# Designing a minibinder against a DNA methyltransferase

Target DNA methyltransferase sequence: MRVLDLFCGGGGASMGYHQAGFEVVGVDNKIQTRYPFNFVLGDALSVGWRMIMSGRFDFVHASPPCQKYSDLQKRTGKDYPDLIGPVREMLQDSGLPYVIENVDTAPLDGVMLCGSMFDGLRVYRHRLFEPGGWKFEAPQHPKHTALVYTYDKRKHHFGRKLTEDMFVQVTGGGNAPIAEKRKAMGIDWMIHKEINESIPPAYTKYVGEEWKRQI

Starting 65-residue binder: MKRARAKIDEDKNQVFIYDLDGKLLEKYRPNTDVSAYIIFNPKSGKVKSVKIYDSNGKLISAYEI

Predicted starting complex, target first:
Amino acid sequence: MRVLDLFCGGGGASMGYHQAGFEVVGVDNKIQTRYPFNFVLGDALSVGWRMIMSGRFDFVHASPPCQKYSDLQKRTGKDYPDLIGPVREMLQDSGLPYVIENVDTAPLDGVMLCGSMFDGLRVYRHRLFEPGGWKFEAPQHPKHTALVYTYDKRKHHFGRKLTEDMFVQVTGGGNAPIAEKRKAMGIDWMIHKEINESIPPAYTKYVGEEWKRQI
Amino acid sequence: MKRARAKIDEDKNQVFIYDLDGKLLEKYRPNTDVSAYIIFNPKSGKVKSVKIYDSNGKLISAYEI
Repeated sequence: MRVLDLFCGGGGASMGYHQAGFEVVGVDNKIQTRYPFNFVLGDALSVGWRMIMSGRFDFVHASPPCQKYSDLQKRTGKDYPDLIGPVREMLQDSGLPYVIENVDTAPLDGVMLCGSMFDGLRVYRHRLFEPGGWKFEAPQHPKHTALVYTYDKRKHHFGRKLTEDMFVQVTGGGNAPIAEKRKAMGIDWMIHKEINESIPPAYTKYVGEEWKRQI
Repeated sequence: MKRARAKIDEDKNQVFIYDLDGKLLEKYRPNTDVSAYIIFNPKSGKVKSVKIYDSNGKLISAYEI
């Protein structure tokens, strides 16, 4: 079975589907030299659509840019592009089962996943997954009890010392060492820029396994 | 399939394809009309092959690096 990963970035979502036993092809309009699977440099709404219509894919994952709905958008008031609507319309027209994935403040109707739902992750990293043509439920959501490692630039001293029990904030502002971000996310191939924009593979391994149970 | 060399400019989001004598064959930047199917070497991240398709999905050119 083959998954098409639209807006694939560094391949966090793709790796999870791969771990669930799928073949994966990624599409992004930015060159992704560290993406670990077959990669297509192209536009998701044109090239991605032509790939969908080829009949070679069984499932579609799309993670359109999130800046429109981010904390940055709220603080700055800048008008970022909104691709969720056009992507949803395309995927509905495809007749394929899909998920659209974005930050938890995005206008998606779906399931919230959290890193605390998965053994071995040390991130909270809430993300919404809107399924189409199928449904699934999230795992049990534990209470958030772990201390979170963050760097606060406004202080003379670095914040708390990073310990193995701490959760890691995986963002540009979080400033955890790349090795700690990689461990916390379950990703061993990405650089800072890529991992800051990624989801843990564990999320899409779960999504892929849930879909396979229903077919 | 033709043997070629590739250069990636990540900052400009461009792929350059050269023949083995160093002559430029193709310069690709993503748009809605043309797509590049790129296979990377999984260990180095360098380009292994490139296939260029037109807006109808027809193969224009294919290179092995």

The target site comprises the strand F39–L41, loops including N29–R34 and P36–N38, and a helix bearing V47, R50 and M51. The binder's fourth strand pairs with the target strand, flanked by contacts from its first three strands and loops. All structures and binding effects here are predictions from computer models, not measurements.

Each design is made from, and compared with, the best so far, called the template.

## V15Q and I38L

How does predicted affinity change with V to Q at position 15 and I to L at position 38? It falls, and the template stays. In the binder's second strand, polar Q15 only grazes target I31, which valine rested against. L38 keeps the fourth strand's backbone bond to target F39 but leans on F39 instead of L41. Either substitution could be responsible.

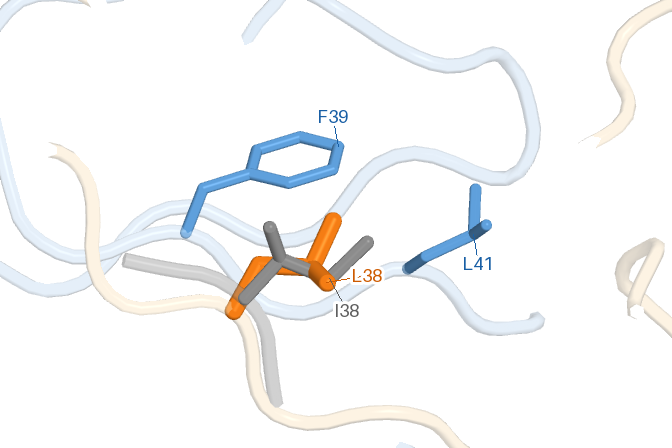
I38L beside target F39 and L41, with the old side chain gray, the new one orange and target residues blue. These views use one predicted model apiece and draw its polar contacts as dashes; the description keeps to bonds found in a majority of the models.

## I39R

Is I to R at position 39 likely to hurt the interaction? No, it is predicted to help, and this becomes the template. Isoleucine in this fourth-strand position hardly reaches target N38. The longer arginine lies against target F37 and N38 and hydrogen-bonds to the F37 backbone. That apparently outweighs losing binder E10's salt bridge to target R34 and binder Y37's contacts with N38.

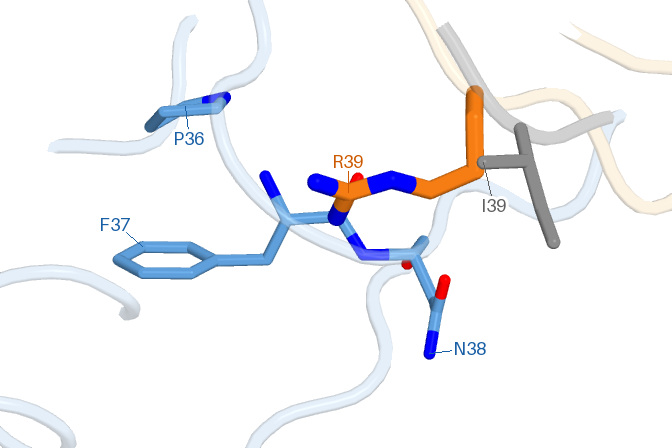
I39R with target P36, F37 and N38.

## N13I and D33Y

Are N to I at position 13 and D to Y at position 33 positive, negative or null for affinity? Strongly negative, most likely, so neither is kept. The model cannot place this binder reliably. In the template, N13 hydrogen-bonds to the backbone of target N29 and I31, which an isoleucine side chain cannot do. Loop residue D33 bonds to target R50 through its backbone, and its share of the loss is unknown.

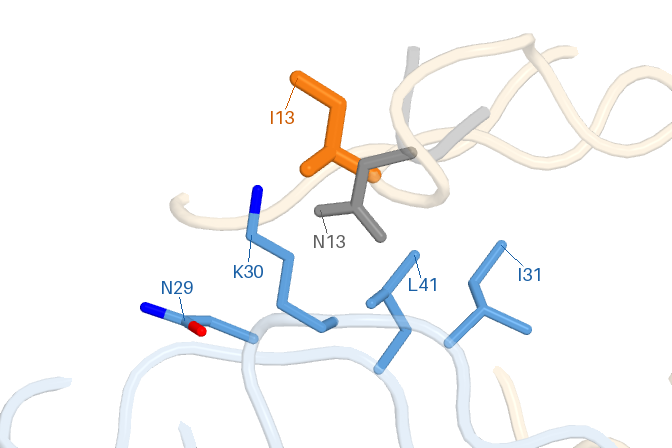
N13I with target N29, K30, I31 and L41.

## I8V and S35I

Should I to V at position 8 and S to I at position 35 be avoided? No, predicted binding rises greatly, giving a new template. In the first strand, V8 keeps target I31 but releases T33. Loop residue 35 trades serine's contact with target V47 for isoleucine's with V40 and M51, plausibly a good hydrophobic match. Binder Y37 gains target V25 and N38, while binder Y28 and T32 lose target L41 and S46, respectively. The credit belongs to the pair.

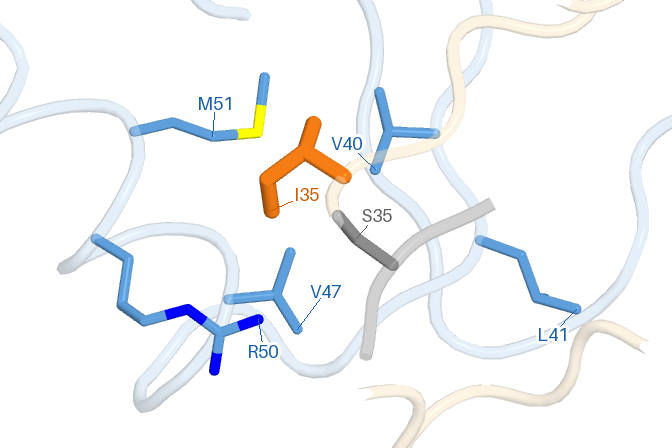
S35I with target V40, V47, R50 and M51.

## T32I and I38K

Are T to I at position 32 and I to K at position 38 enhancing, neutral or detrimental? Strongly detrimental in the prediction, and both are dropped. The binder shifts, its loop residues 32 and 33 lose their backbone bonds to target R50, and its I35 leaves target M51. K38 still pairs with target F39, but its charge may suit this nonpolar spot poorly.

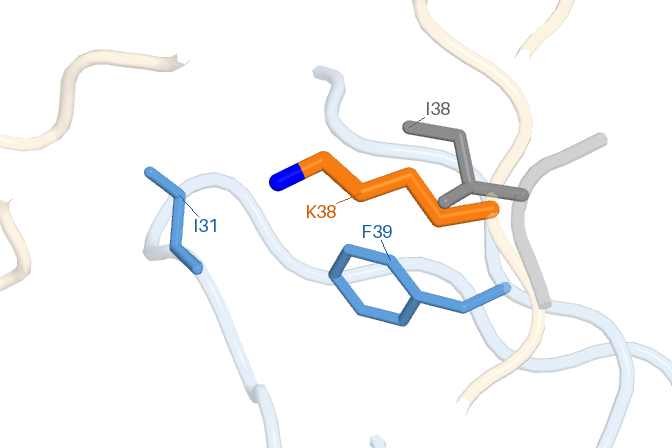
I38K with target I31 and F39.

## F40V

What does F to V at position 40 do to predicted affinity? It falls sharply, so F40 stays. This fourth-strand ring lies against target Q32, T33 and F39, and with valine the model finds no dependable placement. The smaller side chain probably cannot span those residues.

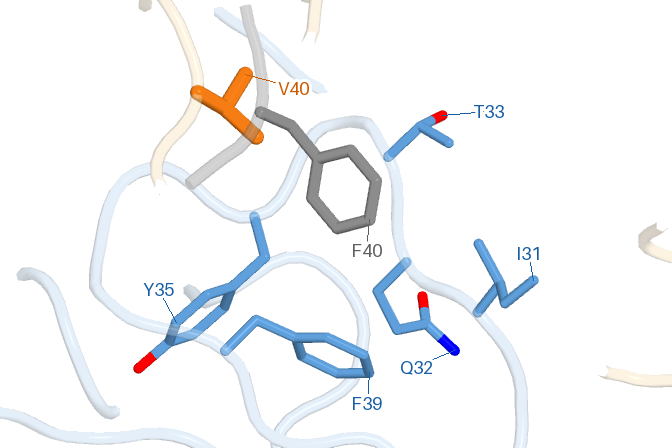
F40V laid onto the earlier pose, with target I31, Q32, T33 and F39.

## I35V and R39H

Are I to V at position 35 and R to H at position 39 likely to hurt? Yes, they likely do, and the template stands. V35 still meets target V40 and M51, but H39 only brushes the target loop P36–N38, where arginine lay snugly. Histidine's shorter reach may be the cause, though binder D33 also loses its bond to target R50.

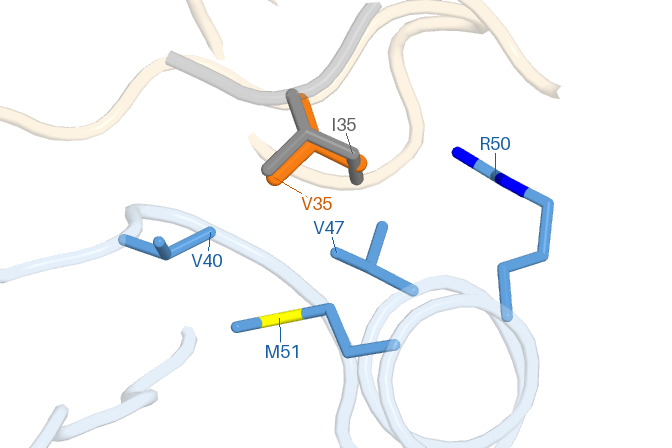
I35V with target V40, V47, R50 and M51.

## P30M and F40Q

How do P to M at position 30 and F to Q at position 40 rate for affinity? Very negative, most likely, and neither is kept. Loop residue M30 adds target G42 and D43 to proline's N29 and L41. Q40 hydrogen-bonds to the target Q32 backbone but gives up F39. Given the valine result, losing the ring is a likely cause, although losing proline's rigidity could contribute.

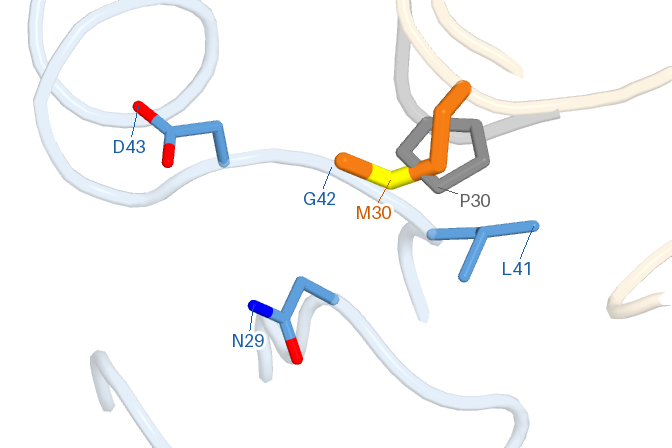
P30M with target N29, L41, G42 and D43.

## I38M and N41Y

Should I to M at position 38 and N to Y at position 41 be avoided? Not necessarily: they are predicted to be neutral, leaving the template unchanged. M38 stays nonpolar and preserves the backbone bond to target F39. Loop residue N41 only skims target T33, so little seems lost when tyrosine finds no lasting partner.

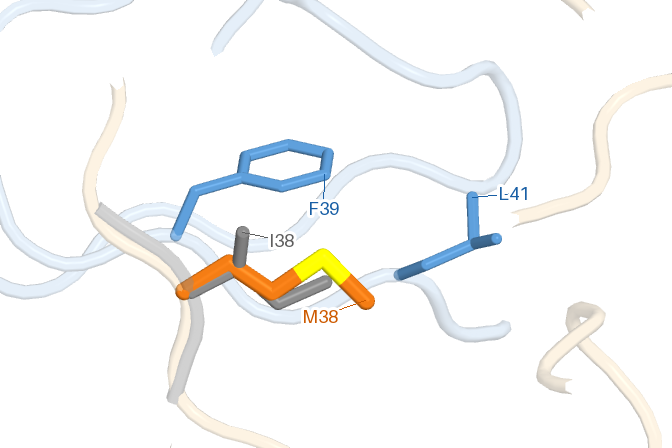
I38M with target F39 and L41.

## V15I and Y53L

Do V to I at position 15 and Y to L at position 53 enhance affinity, weaken it or neither? They are predicted to enhance it, and both enter the template. I15 offers target I31 a larger hydrophobic side chain, while fifth-strand L53 gives up tyrosine's faint touch on target R56. Binder P30 gains contact with target G42 and a backbone bond to D43. Neither substitution is tested alone.

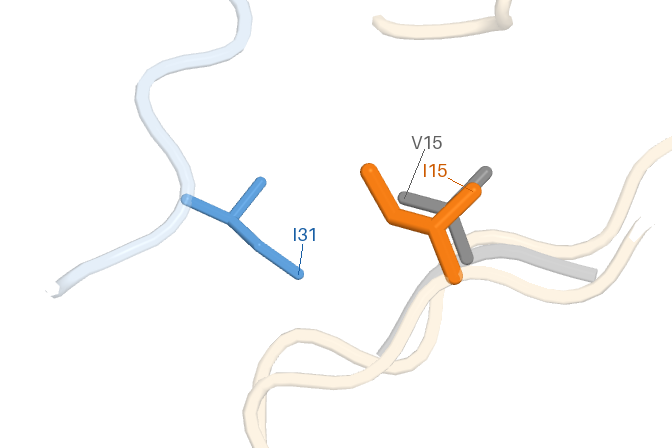
V15I with target I31.

## N13L and G57A

How does predicted affinity respond to N to L at position 13 and G to A at position 57? It falls, and both are discarded. L13 rests on target N29, L41 and G42 but forfeits asparagine's hydrogen bonds. Loop residue A57 touches target R56 without glycine's backbone bond. Binder I15 also loses target I31, and binder P30 loses N29 and L41. The new contacts seem a poor replacement.

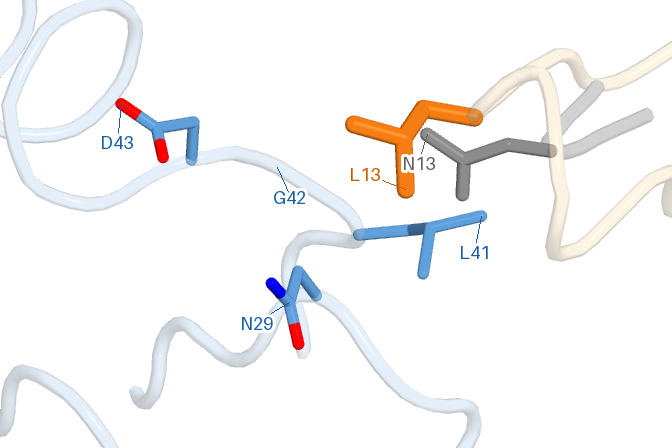
N13L with target N29, L41, G42 and D43, the old binder laid onto the new pose.

## E10K and T32S

Are E to K at position 10 and T to S at position 32 likely to hurt? No, the interaction probably stays the same, as does the template. Loop residue E10 only grazes target I31 and T33, and lysine puts a like charge near target R34 at no evident cost. S32 retains threonine's backbone bond to target R50.

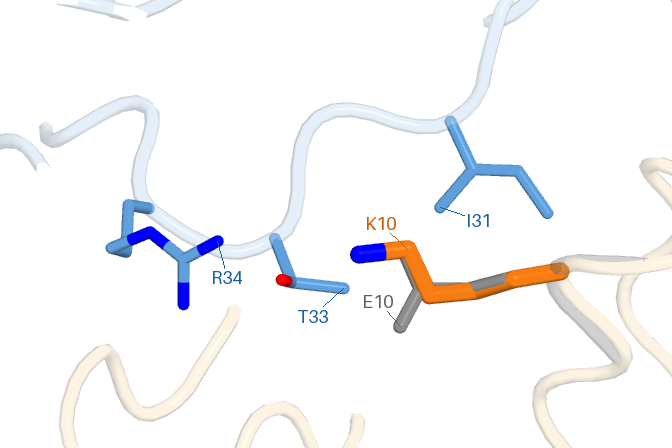
E10K with target I31, T33 and R34.

## P42I

Is P to I at position 42 positive, negative or null for affinity? Null, most likely, so proline stays. In this binder loop, proline skims target T33 and R34, whereas isoleucine settles against R34 and P36. The contacts do not explain why this brings no gain.

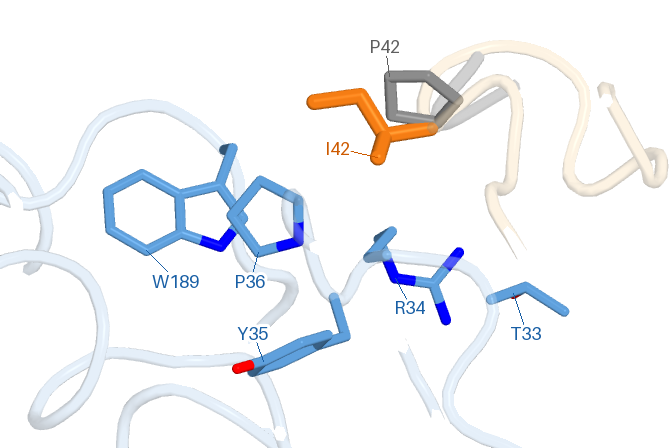
P42I with target T33, R34, Y35 and P36.

## K51R and N56D

Should K to R at position 51 and N to D at position 56 be avoided? Not necessarily: the prediction is neutral, and the template holds. Neither original residue, in the fifth strand and following loop, touches the target consistently. R51 remains uninvolved, and D56 only brushes target R56, probably too loosely for their opposite charges to help.

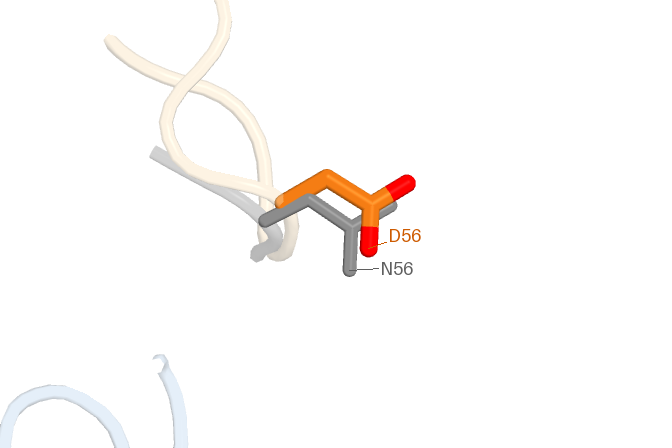
N56D, with no target residue close enough to draw.

## Q14R and P42I

Are Q to R at position 14 and P to I at position 42 enhancing, neutral or detrimental? Neutral, by prediction, and neither is adopted. In the second strand, arginine only grazes target I31, as glutamine does. I42 again meets target R34 and P36 without apparent benefit.

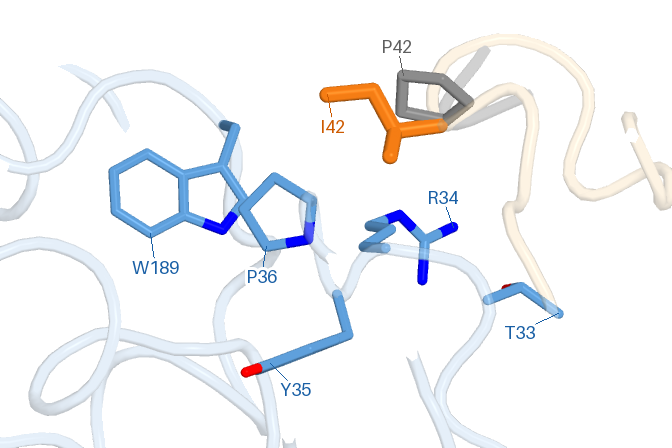
P42I with target T33, R34, Y35 and P36.

## E10K

What happens to predicted affinity with E to K at position 10 alone? It holds steady, and E10 remains. Unlike the loosely engaged glutamate, lysine rests against target T33 and hydrogen-bonds to it, but its charge lies near target R34. These effects may cancel, or both may be small.

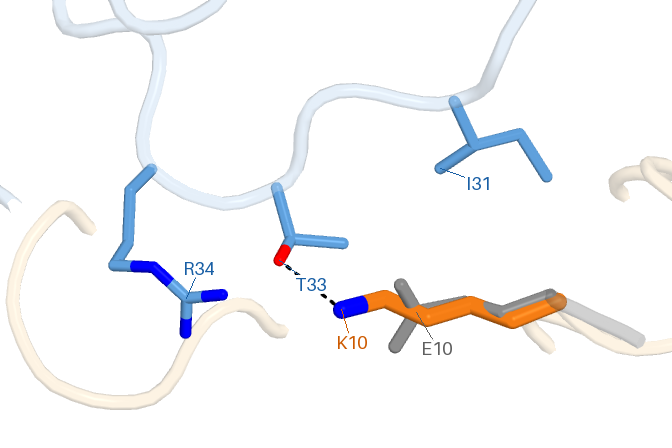
E10K with target I31, T33 and R34.

## Q14L and I15D

Are Q to L at position 14 and I to D at position 15 likely to hurt? Yes, predicted binding suffers badly, and the template stays. L14 grazes target L41 instead of I31, D15 loses isoleucine's hold on I31, and binder N13 detaches from target N29–I31. A charge facing hydrophobic I31 is the likelier cause, consistent with the loss in the design carrying polar Q15.

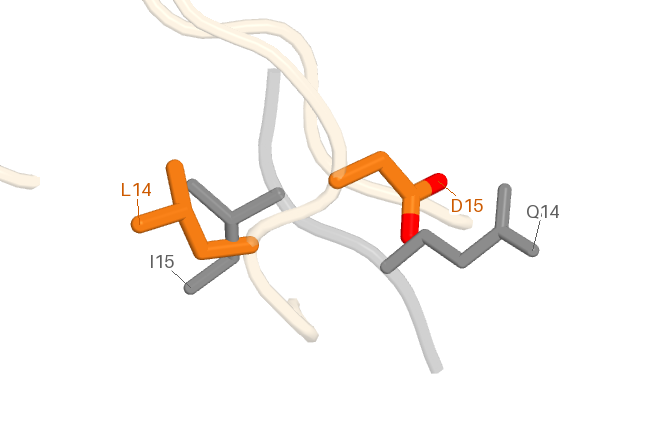
I15D and Q14L, the old binder laid onto the new pose, with no target residue close enough to draw.

## I38Q

Is I to Q at position 38 positive, negative or null for affinity? Strongly negative, most likely, so I38 stays. Glutamine loses the backbone bond to target F39 and only brushes target N38, while binder Y37 leaves target M51. Strand pairing appears to need a nonpolar side chain here. Methionine is tolerated and lysine fares badly, while the milder loss with leucine may come from the accompanying Q15.

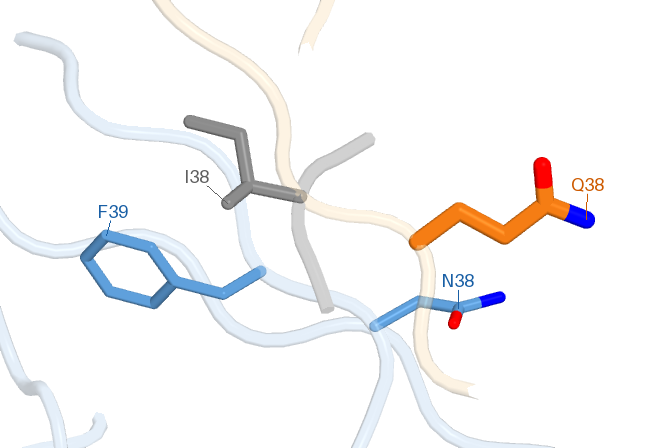
I38Q with target N38 and F39.

## What this target wants

The best design carries I8V, V15I, S35I, I39R and Y53L. Its interface is modelled with confidence, and it is predicted to bind far better than the start.

Final binder: MKRARAKVDEDKNQIFIYDLDGKLLEKYRPNTDVIAYIRFNPKSGKVKSVKILDSNGKLISAYEI

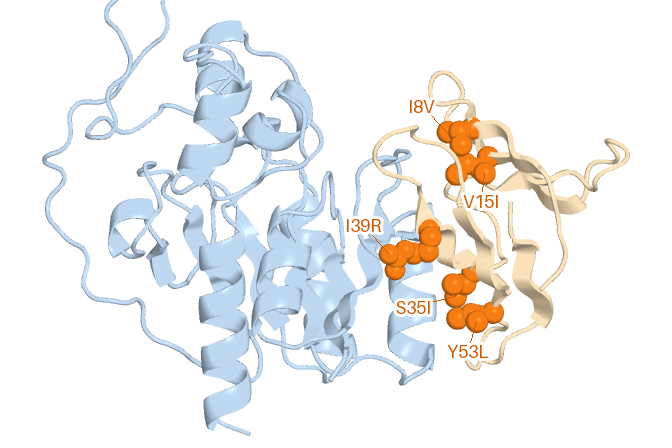
The final complex, with the target pale blue, the binder pale orange and side chains that differ from the start as orange spheres.

The predictions favor an interface built around the binder's fourth strand. Position 38 suits isoleucine or methionine, paired by backbone with target F39. Position 39 suits a long arginine along target P36–N38, and position 40 a phenylalanine across target Q32, T33 and F39. Binder I35 and Y37 supply hydrophobic cover for target V40 and M51.

On one flank, the models favor branched nonpolar residues at binder positions 8 and 15 against target I31, with asparagine at 13 bonding to the target backbone. On the other, the best design keeps backbone bonds from binder P30 to target D43, T32 and D33 to target R50, and G57 to target R56.

Binder positions 10, 14, 41, 42, 51 and 56 each accept a substitution with little predicted effect. The predictions argue against polar or charged residues at 15 and 38, hydrophobic replacements for N13, and removing the ring at 40.